The target is a bacterial SufE family protein.

Target sequence: MTTEISLQDKIEQCPPALQAIIEEFREASPRDRMEYLLEYAMSLPPLPERYVAQRDSMEQVHECQTPVFLATEVNGDSVHFYLDIPPESPTVRGYAAILMEGLNGARPEEVLATPEDVYMLLGLHEVITPQRVRGLHALLVYMKRQVKKYL

Starting minibinder: QDEAAKEFLRGAFLRRLERIRRNLGRTEEELDRAIGVLGRFRDRVVAIHGDKFGGETFRERLDRAAAEKDPEEKRALLLEAIERVAAKIAQ

Modelled complex:
């Protein structure tokens, strides 16, 4: 692979729901992007009871500076992610909520085709620290790894 | 409960609604894209505030607009939906 993939080509590799979210962020100013991220952080759903009772069945994303736990379910041809993220970590919570909204319900192949640097496509790299970028990058890497276990 | 953060976001909701209104477009494709944006916005507001701002009524208005075939009437329905939910958020 010697061909550089353009920004627009990367966006088109995302599922349609995630493409729509990326387009909203890219139309926004950097300040508005931080407000949007807070919106998403506040909307992150709580864990369903089955994971609250079985927290040890979730995988920790070690690159995150706070405890972030991930579980994945594949029902038929539909992927669903579940996240447990501390309320004091709004950046990771917001990004996780974006990925959940954009990827939940997608086919495994669509999730695997998604570029791992979605945070760049959202323009978040302009407003967060390099250490937080490593955690955000790892989140989708872990998601894909968990999806691969179902294939 | 993060009541201060929820109150801060009311201003952000109104700014987002105004931006969507300004960029609504006129073709059926542009208006259907806006319905998708508004539906996702509605779902986030409901996740944060429940039905405090009339999320069910707003959904019904979006559904009515989606069913409308005439782009000019579809656009009018969407402008009304935005205006009504913005008024509830601003109260």
């Amino acid at each position: 692979m010697t061909t550089e993939i353009s920004l627009q080509d990367k966006i088109e590799q995302c599922p349609p729901a995630l493409q729509a979210i990326i387009e909203e962020f890219r139309e926004a100013s950097p300040r508005d992007r931080m407000e949007y991220l807070l919106e998403y952080a506040m909307s992150l759903p709580p864990l369903p009871e089955r994971y609250v009772a079985q927290r040890d069945s979730m995988e920790q994303v070690h690159e995150c500076q706070t405890p972030v736990f991930l579980a994945t379910e594949v029902n038929g041809d539909s992927v669903h992610f579940y996240l447990d993220i501390p309320p004091e970590s709004p950046t990771v919570r917001g990004y996780a909520a974006i990925l959940m909204e954009g990827l939940n319900g997608a086919r495994p192949e669509e999730v695997l085709a998604t570029p791992e640097d979605v945070y760049m496509l959202l323009g978040l790299h302009e407003v967060i620290t390099p250490q937080r970028v490593r955690g955000l990058h790892a989140l989708l890497v872990y998601m894909k790894r968990q999806v691969k276990k179902y294939l | 409960q993060d009541e201060a953060a929820k109150e801060f976001l009311r201003g952000a909701f109104l700014r987002r609604l105004e931006r969507i209104r300004r960029n609504l477009g006129r073709t059926e494709e542009e208006l259907d894209r806006a319905i998708g944006v508004l539906g996702r916005f509605r779902d986030r507001v409901v996740a944060i505030h429940g039905d405090k701002f009339g999320g069910e009524t707003f959904r019904e208005r979006l559904d009515r607009a989606a069913a409308e075939k005439d782009p000019e009437e579809k656009r009018a329905l969407l402008l009304e939906a935005i205006e009504r939910v913005a008024a509830k958020i601003a109260q």

All structures and outcomes here are computed predictions rather than measurements, and real binding may differ.

The first mutant is p.Val37His/p.Arg44Ser, on the binder's second helix. Val37 rests against the target's Glu24, while Arg44 forms salt bridges with target Glu39 and Glu101 and both touches and hydrogen-bonds to Tyr40. The mutant ranks far worse than the start, which remains the running best. It has no reliable placement on the target. Removing a positive charge from between acidic residues is a plausible cause, though the histidine may contribute.

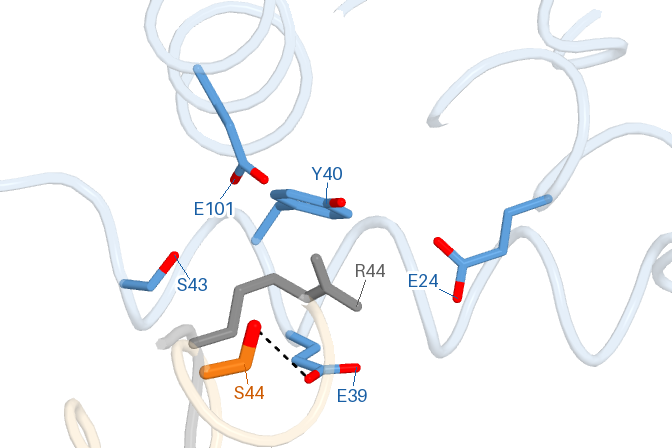
Binder p.Arg44Ser, with the old side chain in gray, the new one in orange, and target Glu39, Tyr40 and Glu101 in blue. Only one of the repeated predictions is pictured each time, with dashes for its possible hydrogen bonds; the text follows the consensus of the predictions, so the two can differ.

On the first helix, p.Phe13Lys/p.Arg15His replaces a phenylalanine lying against target Glu39 and an arginine that pairs with target Glu35 but sits near the like-charged Arg31. The modelled interface deteriorates sharply, and the binder's position becomes uncertain. Any relief from repulsion seems outweighed by giving up the salt bridge, the aromatic packing, or both.

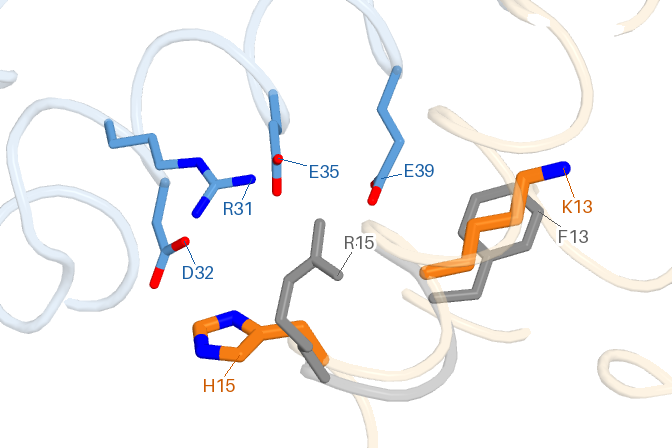
Binder p.Phe13Lys/p.Arg15His, overlaid on the earlier pose, with target Arg31, Glu35 and Glu39.

In p.Ala5Tyr/p.Ile48Tyr, both original residues touch the target's Met42, and Ile48 also reaches its Glu39 and Ser43. This mutant ranks worse. No dependable arrangement emerges, so it is only a guess that two large rings crowd the space around the methionine.

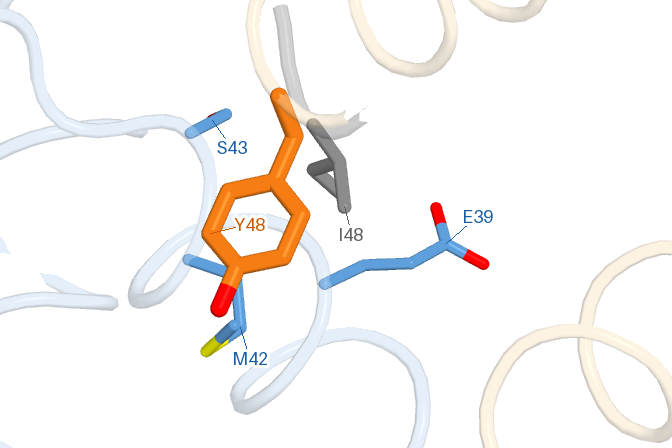
Binder p.Ile48Tyr, overlaid on the earlier pose, with target Glu39, Met42 and Ser43.

The mutant p.Lys6Arg/p.Leu9Phe alters the same neighborhood, where Lys6 leans on target Met42 and Leu9 sits against target Leu38, Glu39 and Met42. The change is computed to be strongly unfavorable, leaving the docking unresolved. Arginine preserves the charge, so suspicion falls on fitting a rigid ring into leucine's space, but neither mutation is tested alone.

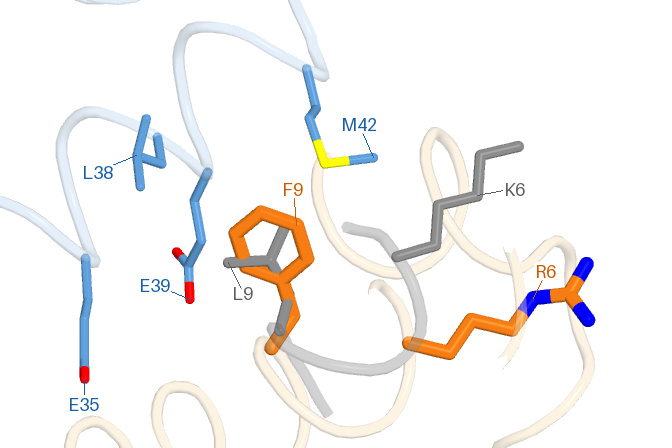
Binder p.Lys6Arg/p.Leu9Phe beside target Leu38, Glu39 and Met42.

Next, p.Ala4Glu/p.Val37Ala changes an alanine with no lasting target contact and the valine that meets target Glu24. It ranks far worse, and the start is still the running best. The binder finds no clear position. Trimming the valine may cost packing, and an added glutamate may be unwelcome near such an acidic surface.

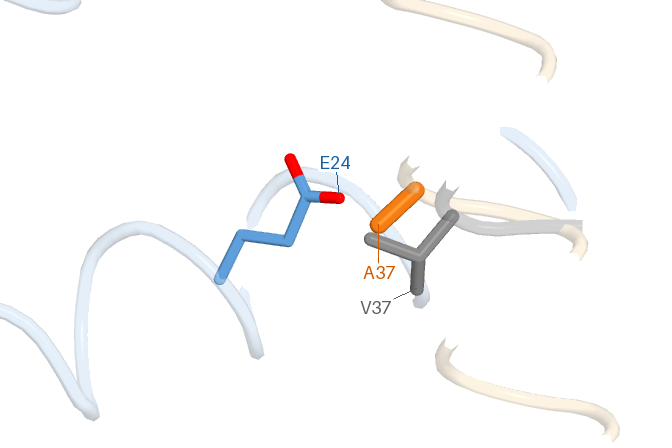
Binder p.Val37Ala beside target Glu24.

With p.Ala5Leu/p.Phe8Tyr, the mutations fall on the alanine touching target Met42 and the phenylalanine lying against target Glu35 and Leu38. The modelled interface improves greatly, and this mutant becomes the running best, with both mutations carried forward. Leu5 still meets Met42, while Tyr8 rests on Glu35 and hydrogen-bonds to it. Some contacts disappear: binder Leu9 leaves target Leu38 and Met42, and binder Ile48 leaves target Ser43. A larger nonpolar surface against methionine and a hydroxyl offered to a carboxylate could each explain the gain.

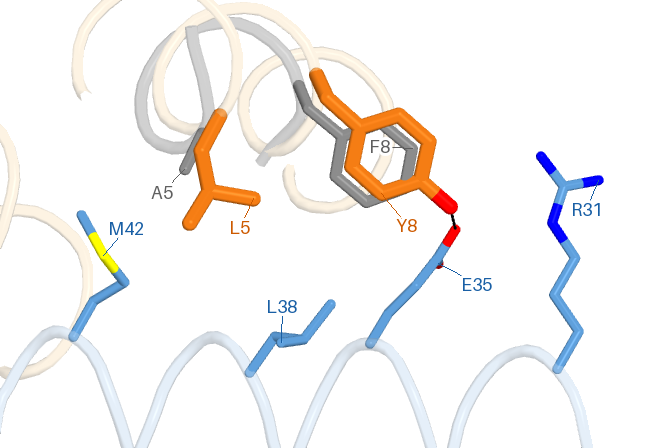
Binder p.Ala5Leu/p.Phe8Tyr with target Glu35, Leu38 and Met42.

On that background comes p.Arg16Gln/p.Arg19Glu. Arg16 lies against target Tyr36 and forms a salt bridge with target Glu39, and Arg19 hydrogen-bonds to the same tyrosine. The result ranks worse than the running best. Gln16 keeps the tyrosine contact and hydrogen-bonds to Glu39, but Glu19 has no steady partner. Trading two positive side chains for a neutral and a negative one probably makes a poorer match to the target's glutamates.

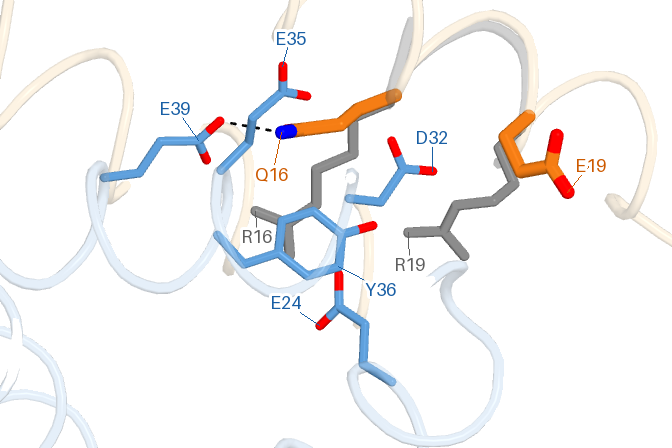
Binder p.Arg16Gln/p.Arg19Glu with target Glu24, Tyr36 and Glu39.

The mutant p.Leu5Glu/p.Leu9Val replaces the leucines that touch target Met42 and Glu39, respectively. The pair is computed to be highly unfavorable. Glu5 still contacts Met42, Val9 now meets that methionine instead of Glu39, and binder Tyr8 picks up target Leu38. Contact alone says little about suitability: a carboxylate is likely a poor partner for methionine, and the shorter valine may fill leucine's space badly.

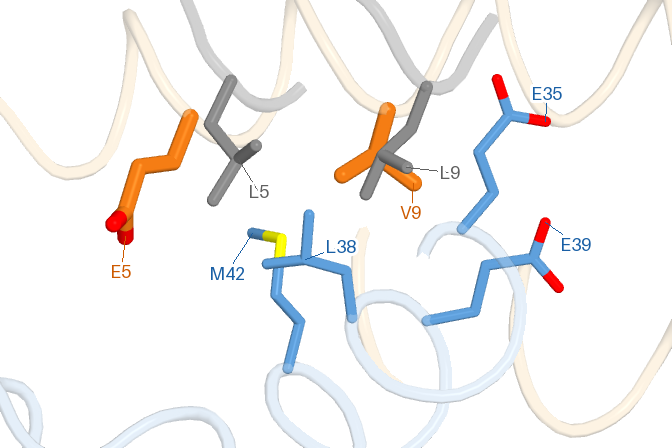
Binder p.Leu5Glu/p.Leu9Val with target Leu38, Glu39 and Met42.

In p.Ala12Lys/p.Phe13Tyr, the outgoing alanine sits against target Glu35 and the phenylalanine against target Glu39. The modelled interface deteriorates badly, with no trustworthy placement of the binder. Lysine beside glutamate sounds attractive, but there may be room only for a small residue here. The added hydroxyl at position 13 could also be hard to accommodate.

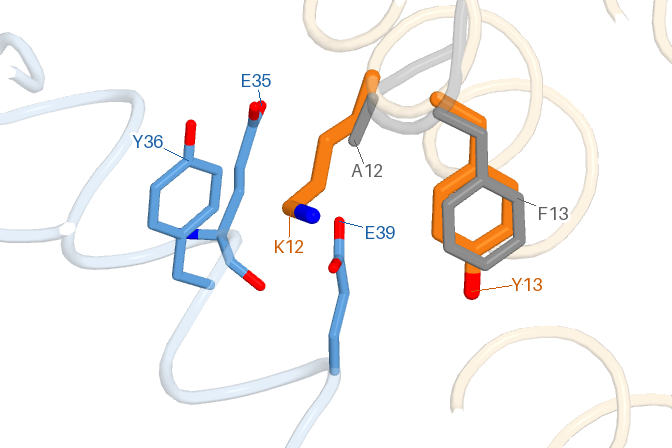
Binder p.Ala12Lys/p.Phe13Tyr, overlaid on the earlier pose, with target Glu35, Tyr36 and Glu39.

The pair p.Tyr8Asn/p.Arg19Phe exchanges the ring that touches and hydrogen-bonds to target Glu35, along with the arginine bonded to target Tyr36. It ranks far worse. Asn8 only grazes Glu35, while Phe19 settles against target Glu23, Glu24 and Glu27. Binder Ala12 moves from Glu35 to Tyr36, binder Arg15 gains a salt bridge to target Asp32, and binder Arg40 loses its bridge to Glu24. This suggests a shifted binder, whose new contacts do not make up for those it surrenders.

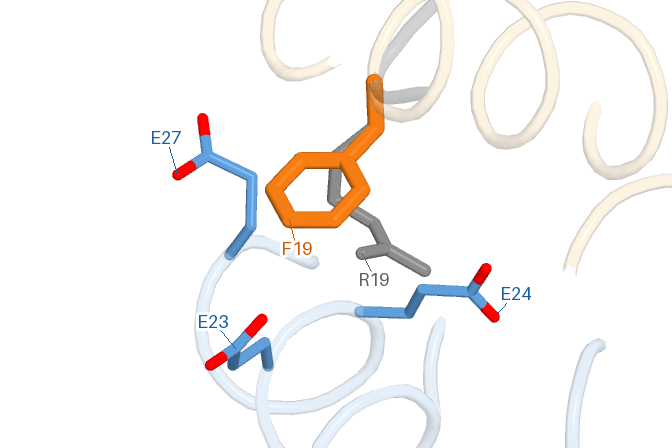
Binder p.Arg19Phe, with the earlier binder overlaid on the new pose, beside target Glu23, Glu24 and Glu27.

With p.Tyr8Ser/p.Arg16Met, the tyrosine on target Glu35 changes together with the arginine spanning target Tyr36 and Glu39. The outcome is computed to be very unfavorable, and the complex is too uncertain to read contacts from. Serine retains a hydroxyl but probably lacks the reach of tyrosine, and methionine offers length without the charge needed for a salt bridge.

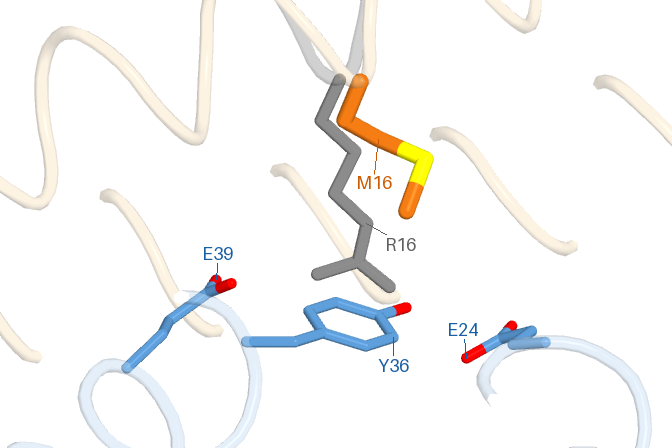
Binder p.Arg16Met with target Glu24, Tyr36 and Glu39.

The mutant p.Arg15Gln/p.Ala47His involves both helices. Arg15 pairs with target Glu35 near target Arg31, and Ala47 touches target Ser43. This one ranks far worse and has no well-defined docking. Glutamine cannot supply the arginine's charge, and histidine may be too bulky for the alanine's spot, so either could be responsible.

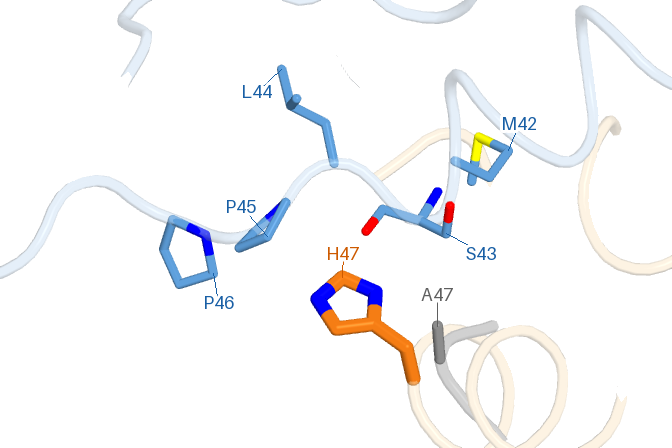
Binder p.Ala47His with target Met42, Ser43, Leu44, Pro45 and Pro46.

In p.Tyr8Asn/p.Leu9Ile, the starting contacts are Tyr8 with target Glu35 and Leu9 with target Glu39. The modelled interface deteriorates severely. Ile9 keeps Glu39 and adds target Met42, whereas Asn8 makes no consistent contact. Losing the tyrosine's packing and hydrogen bond is the likelier explanation, although isoleucine branches closer to the backbone and may suit the helix less well.

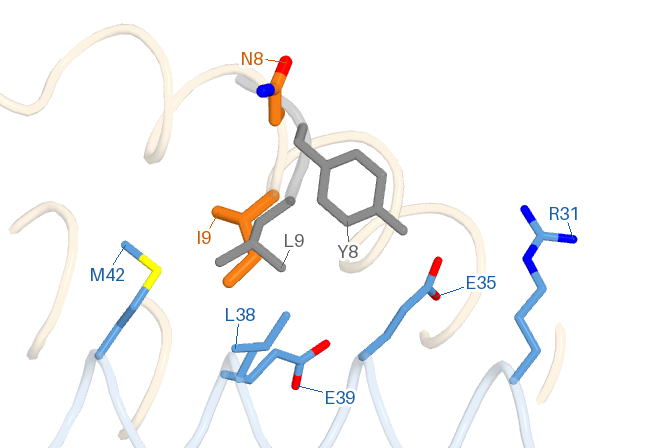
Binder p.Tyr8Asn/p.Leu9Ile with target Glu35, Leu38, Glu39 and Met42.

Next, p.Leu5Met/p.Arg44Tyr replaces the leucine on target Met42 and an arginine that, in the running best, lies against target Tyr40. The mutant ranks far worse, and where it sits is unclear. The old contacts do not readily explain so large a drop, though lost positive charge near the target's glutamates may play a part.

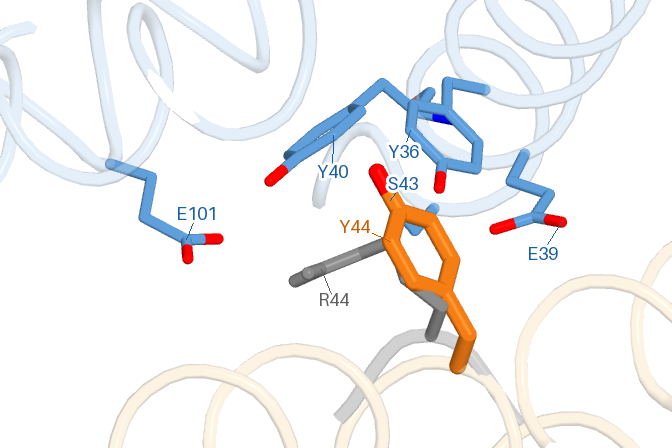
Binder p.Arg44Tyr, overlaid on the earlier pose, with target Glu39, Tyr40 and Glu101.

Both residues changed in p.Tyr8Asn/p.Ala12Arg touch the target's Glu35, with the tyrosine also supplying a hydrogen bond. The combination is computed to be strongly unfavorable and yields no convincing arrangement. As with lysine earlier, a long side chain may not fit at position 12, but the missing tyrosine could account for the result too.

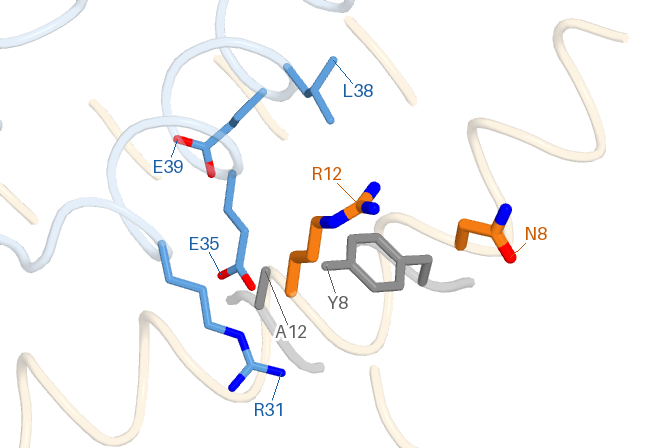
Binder p.Tyr8Asn/p.Ala12Arg with target Arg31, Glu35, Leu38 and Glu39.

The mutant p.Arg22Glu/p.Val37Arg changes a first-helix arginine with no regular target partner and the second-helix valine beside target Glu24. It ranks better and becomes the running best, so both mutations are kept. Glu22 stays out of the interface, while Arg37 preserves the Glu24 contact and forms a salt bridge with target Glu27. Binder Leu5 and Leu9 also gain contact with target Leu38. Arginine's length and charge plausibly provide what histidine and alanine could not, though an indirect effect of Glu22 remains possible.

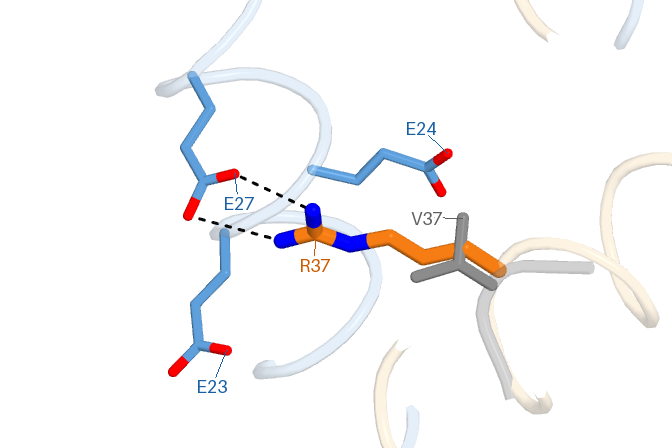
Binder p.Val37Arg with target Glu23, Glu24 and Glu27.

In p.Arg16Gln/p.Ile20Ala, the outgoing arginine now bridges target Glu24 and Glu39 while resting on Tyr36, and the isoleucine has no steady target contact. The modelled interface deteriorates, and the mutations are dropped. Gln16 again touches Tyr36 and hydrogen-bonds to Glu39. Binder Arg44 gains a salt bridge to Glu39 but loses its hydrogen bond to target Ser43, binder Arg37 loses its bridge to target Glu27, and binder Asp43 is no longer close to the like-charged target Glu101. Both mutants containing Gln16 suggest that a neutral hydrogen bond is an incomplete substitute for charge, although neither isolates it.

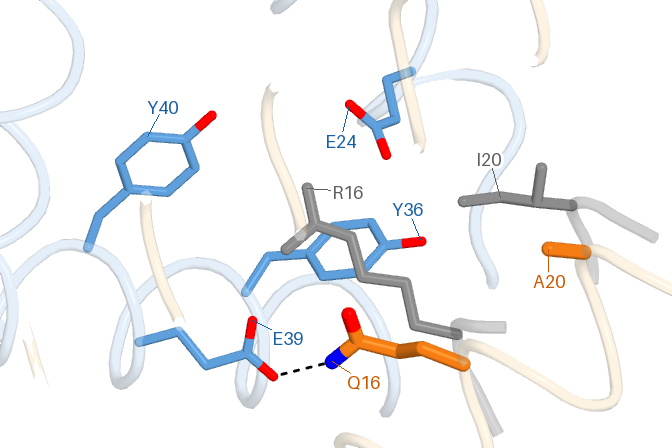
Binder p.Arg16Gln/p.Ile20Ala with target Glu24, Tyr36, Glu39 and Tyr40.

The best design overall is p.Ala5Leu/p.Phe8Tyr/p.Arg22Glu/p.Val37Arg. It ranks far better than the start, and its interface is predicted with confidence.

Final sequence: QDEALKEYLRGAFLRRLERIRENLGRTEEELDRAIGRLGRFRDRVVAIHGDKFGGETFRERLDRAAAEKDPEEKRALLLEAIERVAAKIAQ

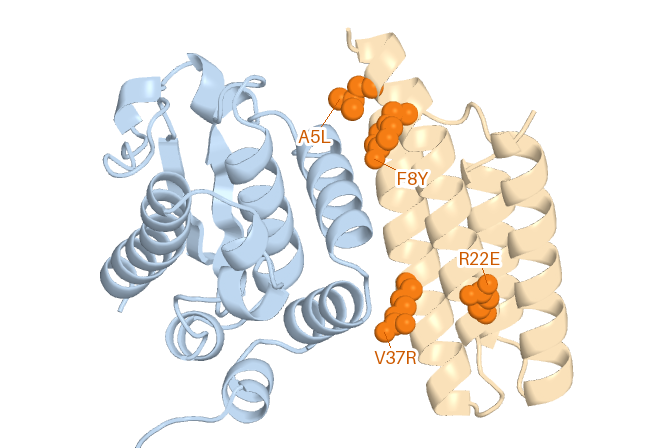
The final complex, with the target in pale blue, the binder in pale orange, and side chains that differ from the start as orange spheres.

Against this target, the predictions favor two helices that combine a fitted nonpolar patch with well-placed positive charge. Around target Leu38, Glu39 and Met42, that means leucines at binder positions 5 and 9, supported by Lys6, Phe13 and Ile48. At binder position 8 they favor tyrosine, which can both lie against target Glu35 and hydrogen-bond to it. Small alanines at binder positions 12 and 47 appear to suit the close approach to target Glu35 and Ser43.

For the acidic surface, the predictions favor binder arginines: Arg15 facing target Glu35, Arg16 between Glu24 and Glu39, Arg37 reaching Glu27, Arg40 paired with Glu24, and Arg44 lying along Tyr40 and paired with Glu101. Because every mutant changes two residues, these individual preferences remain inferences. With that caveat, the predictions argue against removing interface arginines, shrinking Tyr8, reshaping Leu9, setting an acid against target Met42, or enlarging the alanines at binder positions 12 and 47, even when the new side chain's charge looks complementary.